# Designing an antibody against a Micromonospora excisionase

The target is an excisionase family DNA binding protein from Micromonospora, possibly a single domain of it. The site spans an N-terminal loop, an acidic helix bearing Asp10, Glu13 and Leu14, and a helical patch around Pro43 and Val46.

Target sequence: MSEKWLTIDDLAELLNVKRTWVRDKVTARVLPHRRVGGVRFTPKDVAAIEEMFFEPAITDTPSRAAARTRQAAA

Starting antibody Fv: VH: QVQLQESGGGLVQPRGSLKLSCAASGFTFSDRSMNWVRQAPGKGLEWVARIDSKSDNYATYYADSVRDRFTISRDDSQSMLYLQMNNLKTEDTGIYYCVRQLDPNIMLYWGQGTTLTVSS VL: DIQLTQSPSSLAVSAGEKVTMNCKSSQNLYDSFNGVDSLAWYRQKPGQSPKLLIYWATFRLSGVPDRFTGSGSGTDFTLTISSVQAEDLAVYYCKQSGSLTTFGGGTKLEIK

Numbering is sequential along each chain. Antibody residues are marked heavy or light, and unmarked residues belong to the target. Each variant is built on and compared with the incumbent, the best design so far. All structures and binding effects are model predictions, and experiments might show otherwise.

## Heavy Asp103His/Pro104Thr

Problem: What happens when CDR-H3 gives up an acid and a proline?

Solution: The pair is predicted to improve binding greatly and becomes the incumbent. The old residues only graze Lys4 and Ser2, whereas both replacements hydrogen-bond to Glu3. Removing negative charge and adding donors probably suits this acidic surface, though neither mutation is tested alone.

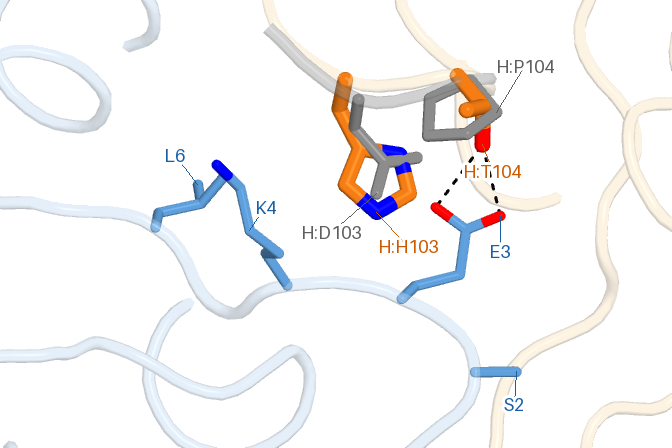
Heavy Asp103His/Pro104Thr near target Ser2, Glu3, Lys4 and Leu6, with old side chains gray, new ones orange and target residues blue. Each close-up shows one of several predicted models, with close polar atoms joined by dashes; the text follows the consensus of the predictions, so the two can differ.

## Heavy Arg32Tyr/Tyr109Phe

Problem: How does an aromatic in CDR-H1 combine with a lost hydroxyl in CDR-H3?

Solution: This variant is computed to be favorable, and both mutations carry forward. Heavy Tyr32 surrenders the arginine's salt bridges to Asp10 and Glu13, while heavy Phe109 still rests against Glu13. Heavy His103 now packs against Asp10 and hydrogen-bonds to it, which may outweigh the loss.

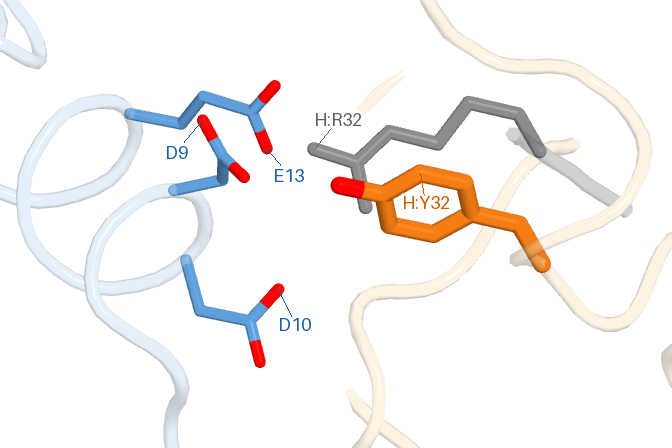
Heavy Arg32Tyr beside target Asp9, Asp10 and Glu13.

## Heavy Thr104Asn, light Asn34Asp

Problem: What do modest polar swaps in CDR-H3 and CDR-L1 do?

Solution: They are predicted to weaken binding sharply, so the incumbent stays. Heavy Thr104 by now lies along Lys4, Trp5 and Leu6; asparagine keeps only Leu6 and turns to Glu3. Light Asp34 preserves the Trp5 hydrogen bond and Pro43 contact, but its charge may be unwelcome there.

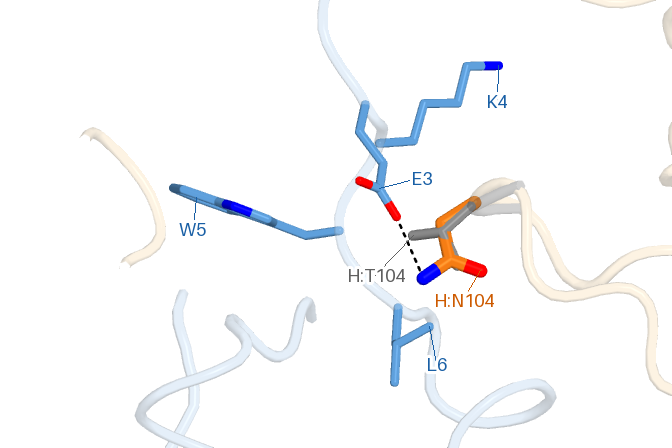
Heavy Thr104Asn with target Glu3, Lys4, Trp5 and Leu6.

## Heavy Arg100His/Leu108Tyr

Problem: How do rings fare at these CDR-H3 positions?

Solution: The result is computed to be strongly unfavorable and is discarded. Heavy Arg100 forms a salt bridge with Glu13 that the shorter, mostly neutral histidine does not replace. Heavy Tyr108 adds Leu14 packing and a hydrogen bond to the Glu13 backbone, apparently too little compensation.

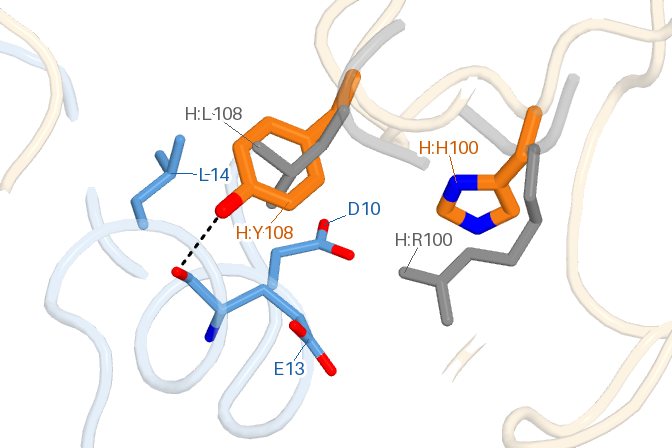
Heavy Arg100His/Leu108Tyr with target Asp10, Glu13 and Leu14.

## Heavy His103Asp, light Asn34Leu

Problem: What if aspartate returns to CDR-H3 while CDR-L1 gains a leucine?

Solution: The combination is predicted to impair binding severely and is dropped. No reliable complex emerges, so explanations are tentative. Aspartate could repel Asp10 where heavy His103 hydrogen-bonds to it and Thr7, and leucine cannot reproduce the side-chain hydrogen bonding of light Asn34.

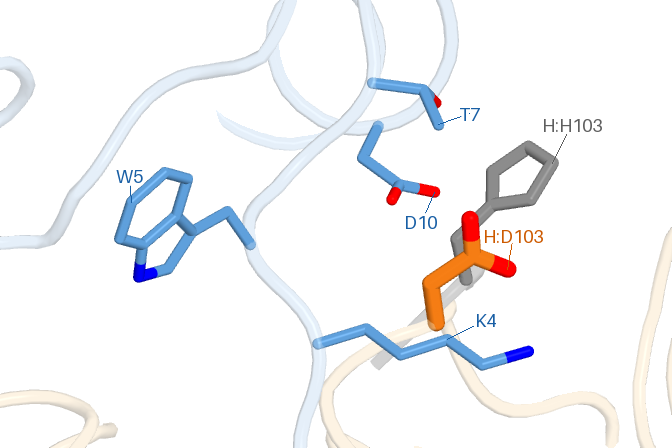
Heavy His103Asp with target Lys4, Trp5, Thr7 and Asp10.

## Heavy Leu102Lys, light Tyr55Ile

Problem: What follows from a lysine in CDR-H3 and a smaller framework side chain?

Solution: Binding is predicted to weaken greatly, and the incumbent stands. Heavy Lys102 gains a salt bridge with Asp10 but loses leucine's contact with Leu14. Light Ile55 still meets Leu14 but cannot hydrogen-bond to Glu50. The pose shifts, drawing heavy His103 off Thr7, so the charge pair seems to come at the expense of fit.

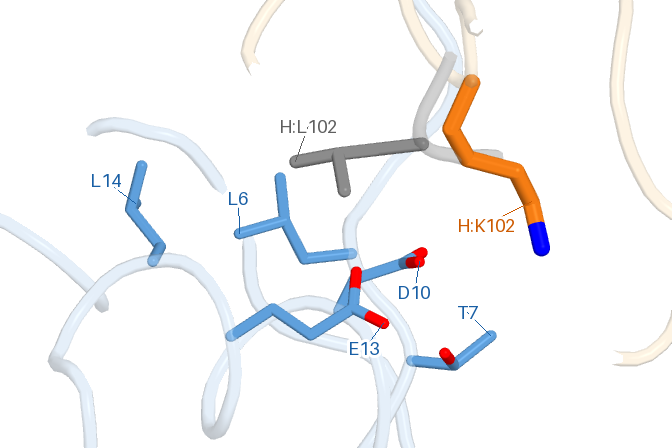
Heavy Leu102Lys among target Leu6, Thr7, Asp10, Glu13 and Leu14.

## Heavy Asn105Ser, light Gly35Glu/Gly98Tyr

Problem: What happens when CDR-H3 is trimmed and glycines in CDR-L1 and CDR-L3 acquire side chains?

Solution: Predicted binding is essentially unchanged, and nothing is kept. None of the original residues holds a steady contact, nor does heavy Ser105 here. Light Tyr98 brushes Met1, and light Glu35 forms a salt bridge with Lys44, perhaps too exposed to matter.

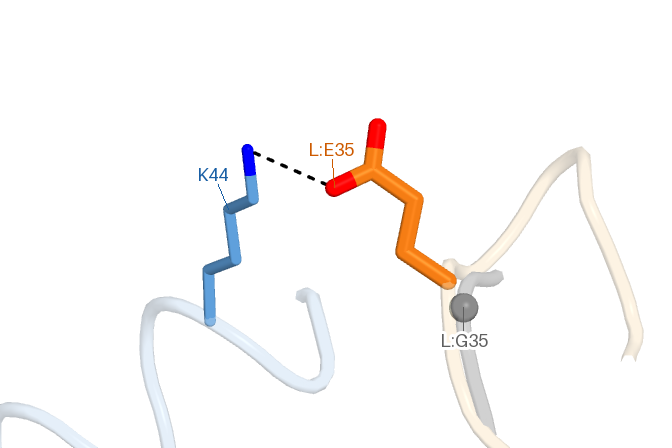
Light Gly35Glu beside target Lys44.

## Heavy Phe109Tyr, light Phe33Met

Problem: How does restoring the CDR-H3 hydroxyl combine with removing a CDR-L1 ring?

Solution: The change is computed to be neutral, leaving the incumbent in place. Heavy Tyr109 meets Glu13 as phenylalanine does. Light Met33 abandons the ring's contacts with Glu3 and Trp5, and light Tyr55 loses its Glu50 hydrogen bond, suggesting that these interactions are dispensable.

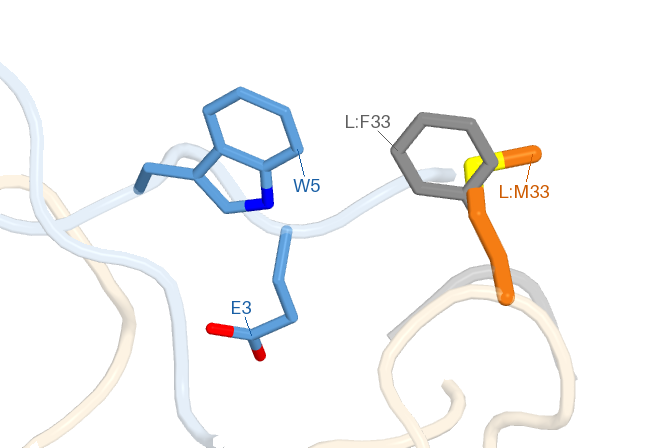
Light Phe33Met near target Glu3 and Trp5.

## Heavy Asn105Ser, light Val36Ile/Asp37Ser

Problem: What does the CDR-H3 serine do alongside different CDR-L1 mutations?

Solution: This set is predicted to strengthen binding and becomes the incumbent. Heavy Ser105 now hydrogen-bonds to Glu3 through backbone and side chain, and light Asp31 and light Trp56 also engage Glu3. Light Ile36 keeps valine's Pro43 contact. Light residue 37 makes no steady contact in either form, but losing its charge may let Glu3 settle nearby. The serine's earlier neutral showing suggests that context matters.

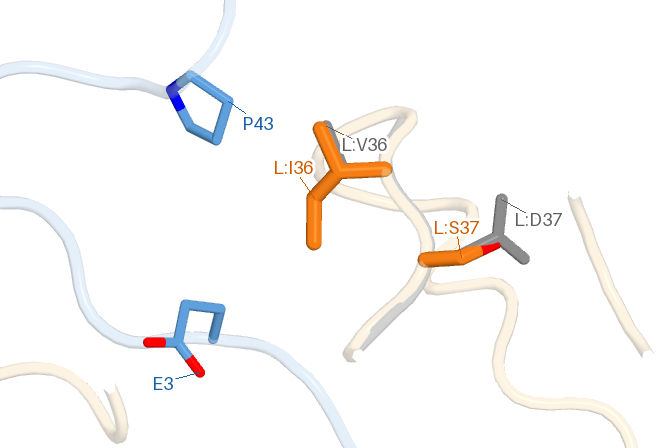
Light Val36Ile/Asp37Ser with target Glu3 and Pro43.

## Light Ser38Met/Trp56Val

Problem: What if bulk moves from CDR-L2 to CDR-L1?

Solution: The exchange is computed to be highly unfavorable and is rejected. Light Trp56 spans Glu3, Leu6, Pro43 and Val46, and valine holds none of them. Light Met38 reaches Met1, Ser2 and Glu3, where serine has no steady contact, but probably cannot replace that broad aromatic surface.

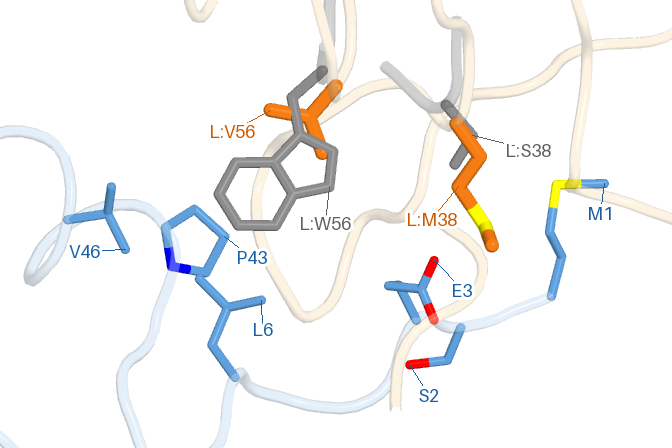
Light Ser38Met/Trp56Val with target Met1, Ser2, Glu3, Leu6, Pro43 and Val46.

## Heavy Ser105Glu/Phe109Tyr, light Ile36Val

Problem: How does a CDR-H3 glutamate fare with two reversions?

Solution: The variant is predicted to impair binding and is set aside. The reverted residues keep their Glu13 and Pro43 contacts. Heavy Glu105, however, loses serine's hydrogen bonds to Glu3, and light Asp31 releases Ser2 and Glu3. Repulsion between the glutamates is a plausible cause.

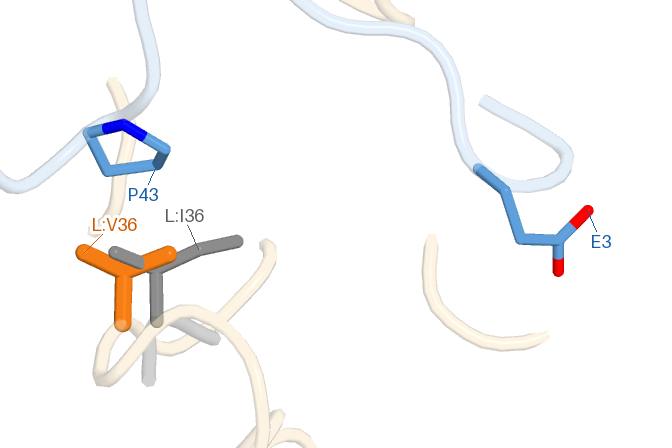
Light Ile36Val with target Glu3 and Pro43.

## Heavy Leu102Phe, light Ser62Thr

Problem: What do slightly larger side chains do in CDR-H3 and CDR-L2?

Solution: Together they are computed to be unfavorable, so the incumbent remains. Heavy Phe102 adds Leu6 to leucine's contacts, but heavy Thr104 leaves Lys4 and heavy Leu108 leaves Glu13, hinting at crowding. Light Thr62 still touches Leu15 but lacks serine's hydrogen bond to its backbone.

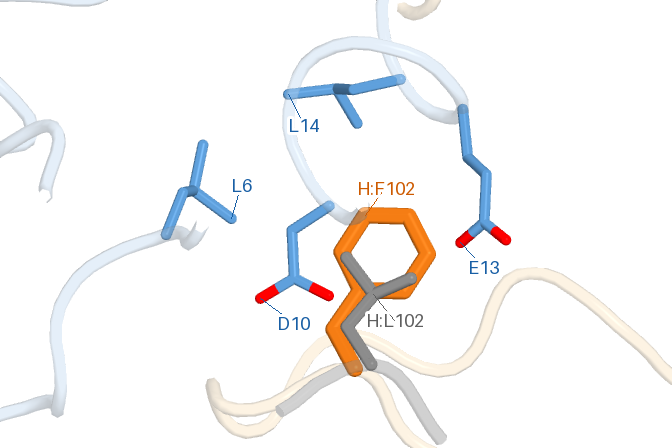
Heavy Leu102Phe among target Leu6, Asp10, Glu13 and Leu14.

## Heavy Ser105Asp, light Asn34Ala

Problem: What comes of a short acid in CDR-H3 and an alanine in CDR-L1?

Solution: They are predicted to weaken binding greatly and are not kept. Heavy Asp105 trades the Glu3 hydrogen bonds for a salt bridge with Lys4, which heavy Asp56 loses. Light Ala34 touches Lys4 but forfeits asparagine's hold on Glu3, Trp5 and Pro43. Both mutations probably unsettle the target's N-terminal loop.

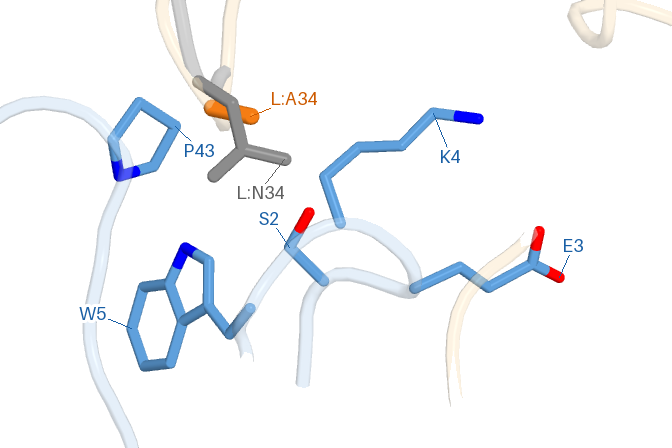
Light Asn34Ala with target Ser2, Glu3, Lys4, Trp5 and Pro43.

## Heavy Phe109His, light Phe33Met

Problem: What if the CDR-L1 methionine accompanies a histidine in CDR-H3?

Solution: This pairing is predicted to impair binding and is dropped. Light Met33 touches Ser2 instead of Trp5, and heavy Thr104 slips off Lys4. Because the methionine is tolerated alongside heavy Tyr109, histidine is the likelier cause, although its retained Glu13 contact does not reveal why.

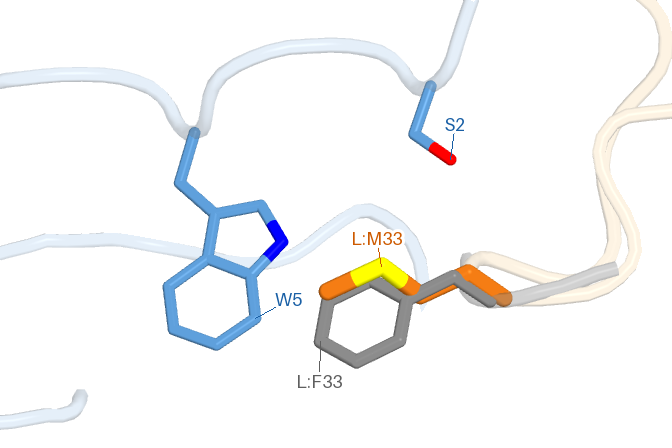
Light Phe33Met near target Ser2 and Trp5.

## Heavy Leu108His, light Gly98Val

Problem: How does a polar ring in CDR-H3 combine with valine in CDR-L3?

Solution: The outcome is computed to be unfavorable, and the incumbent holds. Heavy His108 adds a hydrogen bond to leucine's packing against Glu13, while light Val98, like glycine, only skims Met1. Light Tyr55 loses its Glu50 hydrogen bond, but so it does in a neutral variant, leaving the decline unexplained.

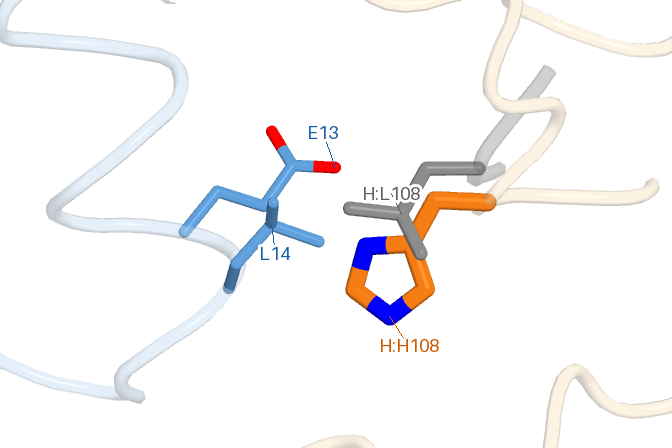
Heavy Leu108His beside target Glu13 and Leu14.

## Heavy Asp56Gln/Ile106Leu, light Asp31Glu

Problem: What do fairly conservative swaps across CDR-H2, CDR-H3 and CDR-L1 achieve?

Solution: They are predicted to weaken binding and are discarded. Neutral heavy Gln56 gives up the Lys4 salt bridge, and the longer light Glu31 keeps its hydrogen bond to the Glu3 backbone but loses the one to Ser2. Heavy Leu106 still meets Leu14, so the polar losses seem the likelier explanation.

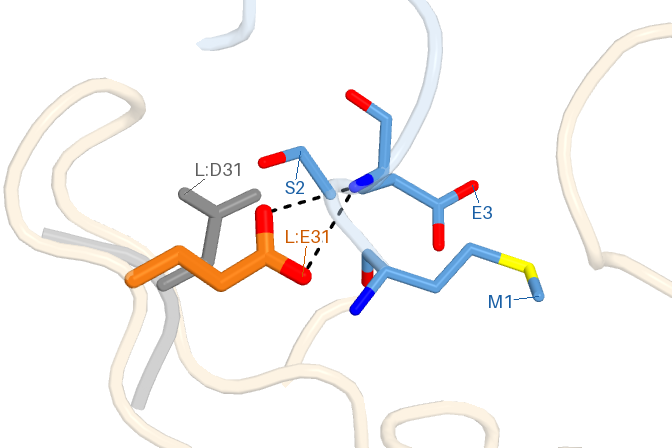
Light Asp31Glu with target Met1, Ser2 and Glu3.

## Light Phe33Thr/Gly98Pro

Problem: What results from a smaller CDR-L1 residue and a stiffer CDR-L3?

Solution: Binding is predicted to stay about the same, and the incumbent is retained. Light Thr33 leaves Trp5 and merely grazes Ser2, while light Pro98 skims Met1 as glycine does. Both positions appear peripheral.

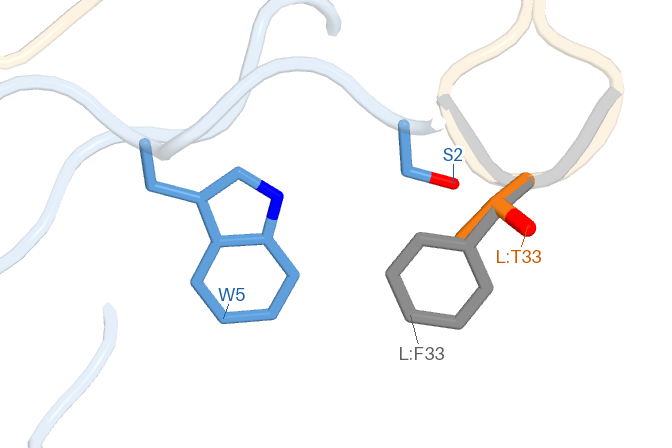
Light Phe33Thr near target Ser2 and Trp5.

## The resulting design

The best design carries heavy Arg32Tyr/Asp103His/Pro104Thr/Asn105Ser/Tyr109Phe and light Val36Ile/Asp37Ser. It is predicted to improve binding greatly over the start, with a confidently modelled interface.

Final sequence: VH: QVQLQESGGGLVQPRGSLKLSCAASGFTFSDYSMNWVRQAPGKGLEWVARIDSKSDNYATYYADSVRDRFTISRDDSQSMLYLQMNNLKTEDTGIYYCVRQLHTSIMLFWGQGTTLTVSS VL: DIQLTQSPSSLAVSAGEKVTMNCKSSQNLYDSFNGISSLAWYRQKPGQSPKLLIYWATFRLSGVPDRFTGSGSGTDFTLTISSVQAEDLAVYYCKQSGSLTTFGGGTKLEIK

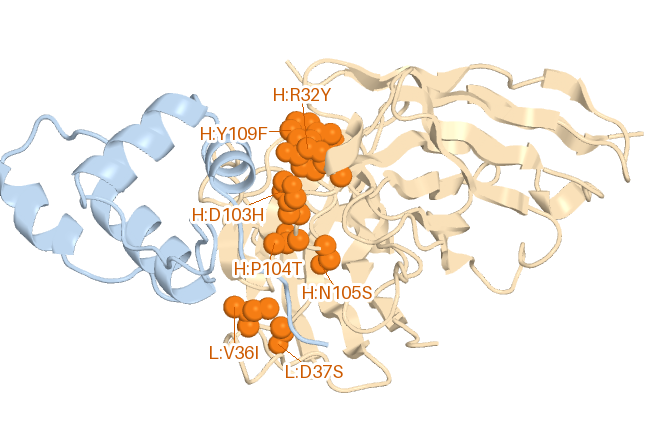
The whole final complex, target pale blue and antibody pale orange, with side chains that differ from the start as orange spheres.

## What this target wants

Along the acidic helix, the predictions favor a positive heavy Arg100 for Glu13 and a hydrogen-bonding heavy His103 for Thr7 and Asp10. Around them they favor aliphatic side chains at heavy 102, 106 and 108, and phenylalanine or tyrosine at heavy 109.

For the N-terminal loop, they favor small hydroxyl residues at heavy 104 and 105, a neutral amide at light 34, and aspartates at heavy 56 and light 31, facing Lys4 and Ser2. Light Trp56 supplies a broad ring over Pro43 and Val46, while light Tyr55 and light Ser62 meet Leu14 and Leu15. Light 33 and 98 appear more forgiving.

The predictions disfavor acids at heavy 103 and 105, replacing light Asn34, shrinking light Trp56, and trading established packing for a new salt bridge. Since mutations always come in groups here, each single-position preference remains an inference.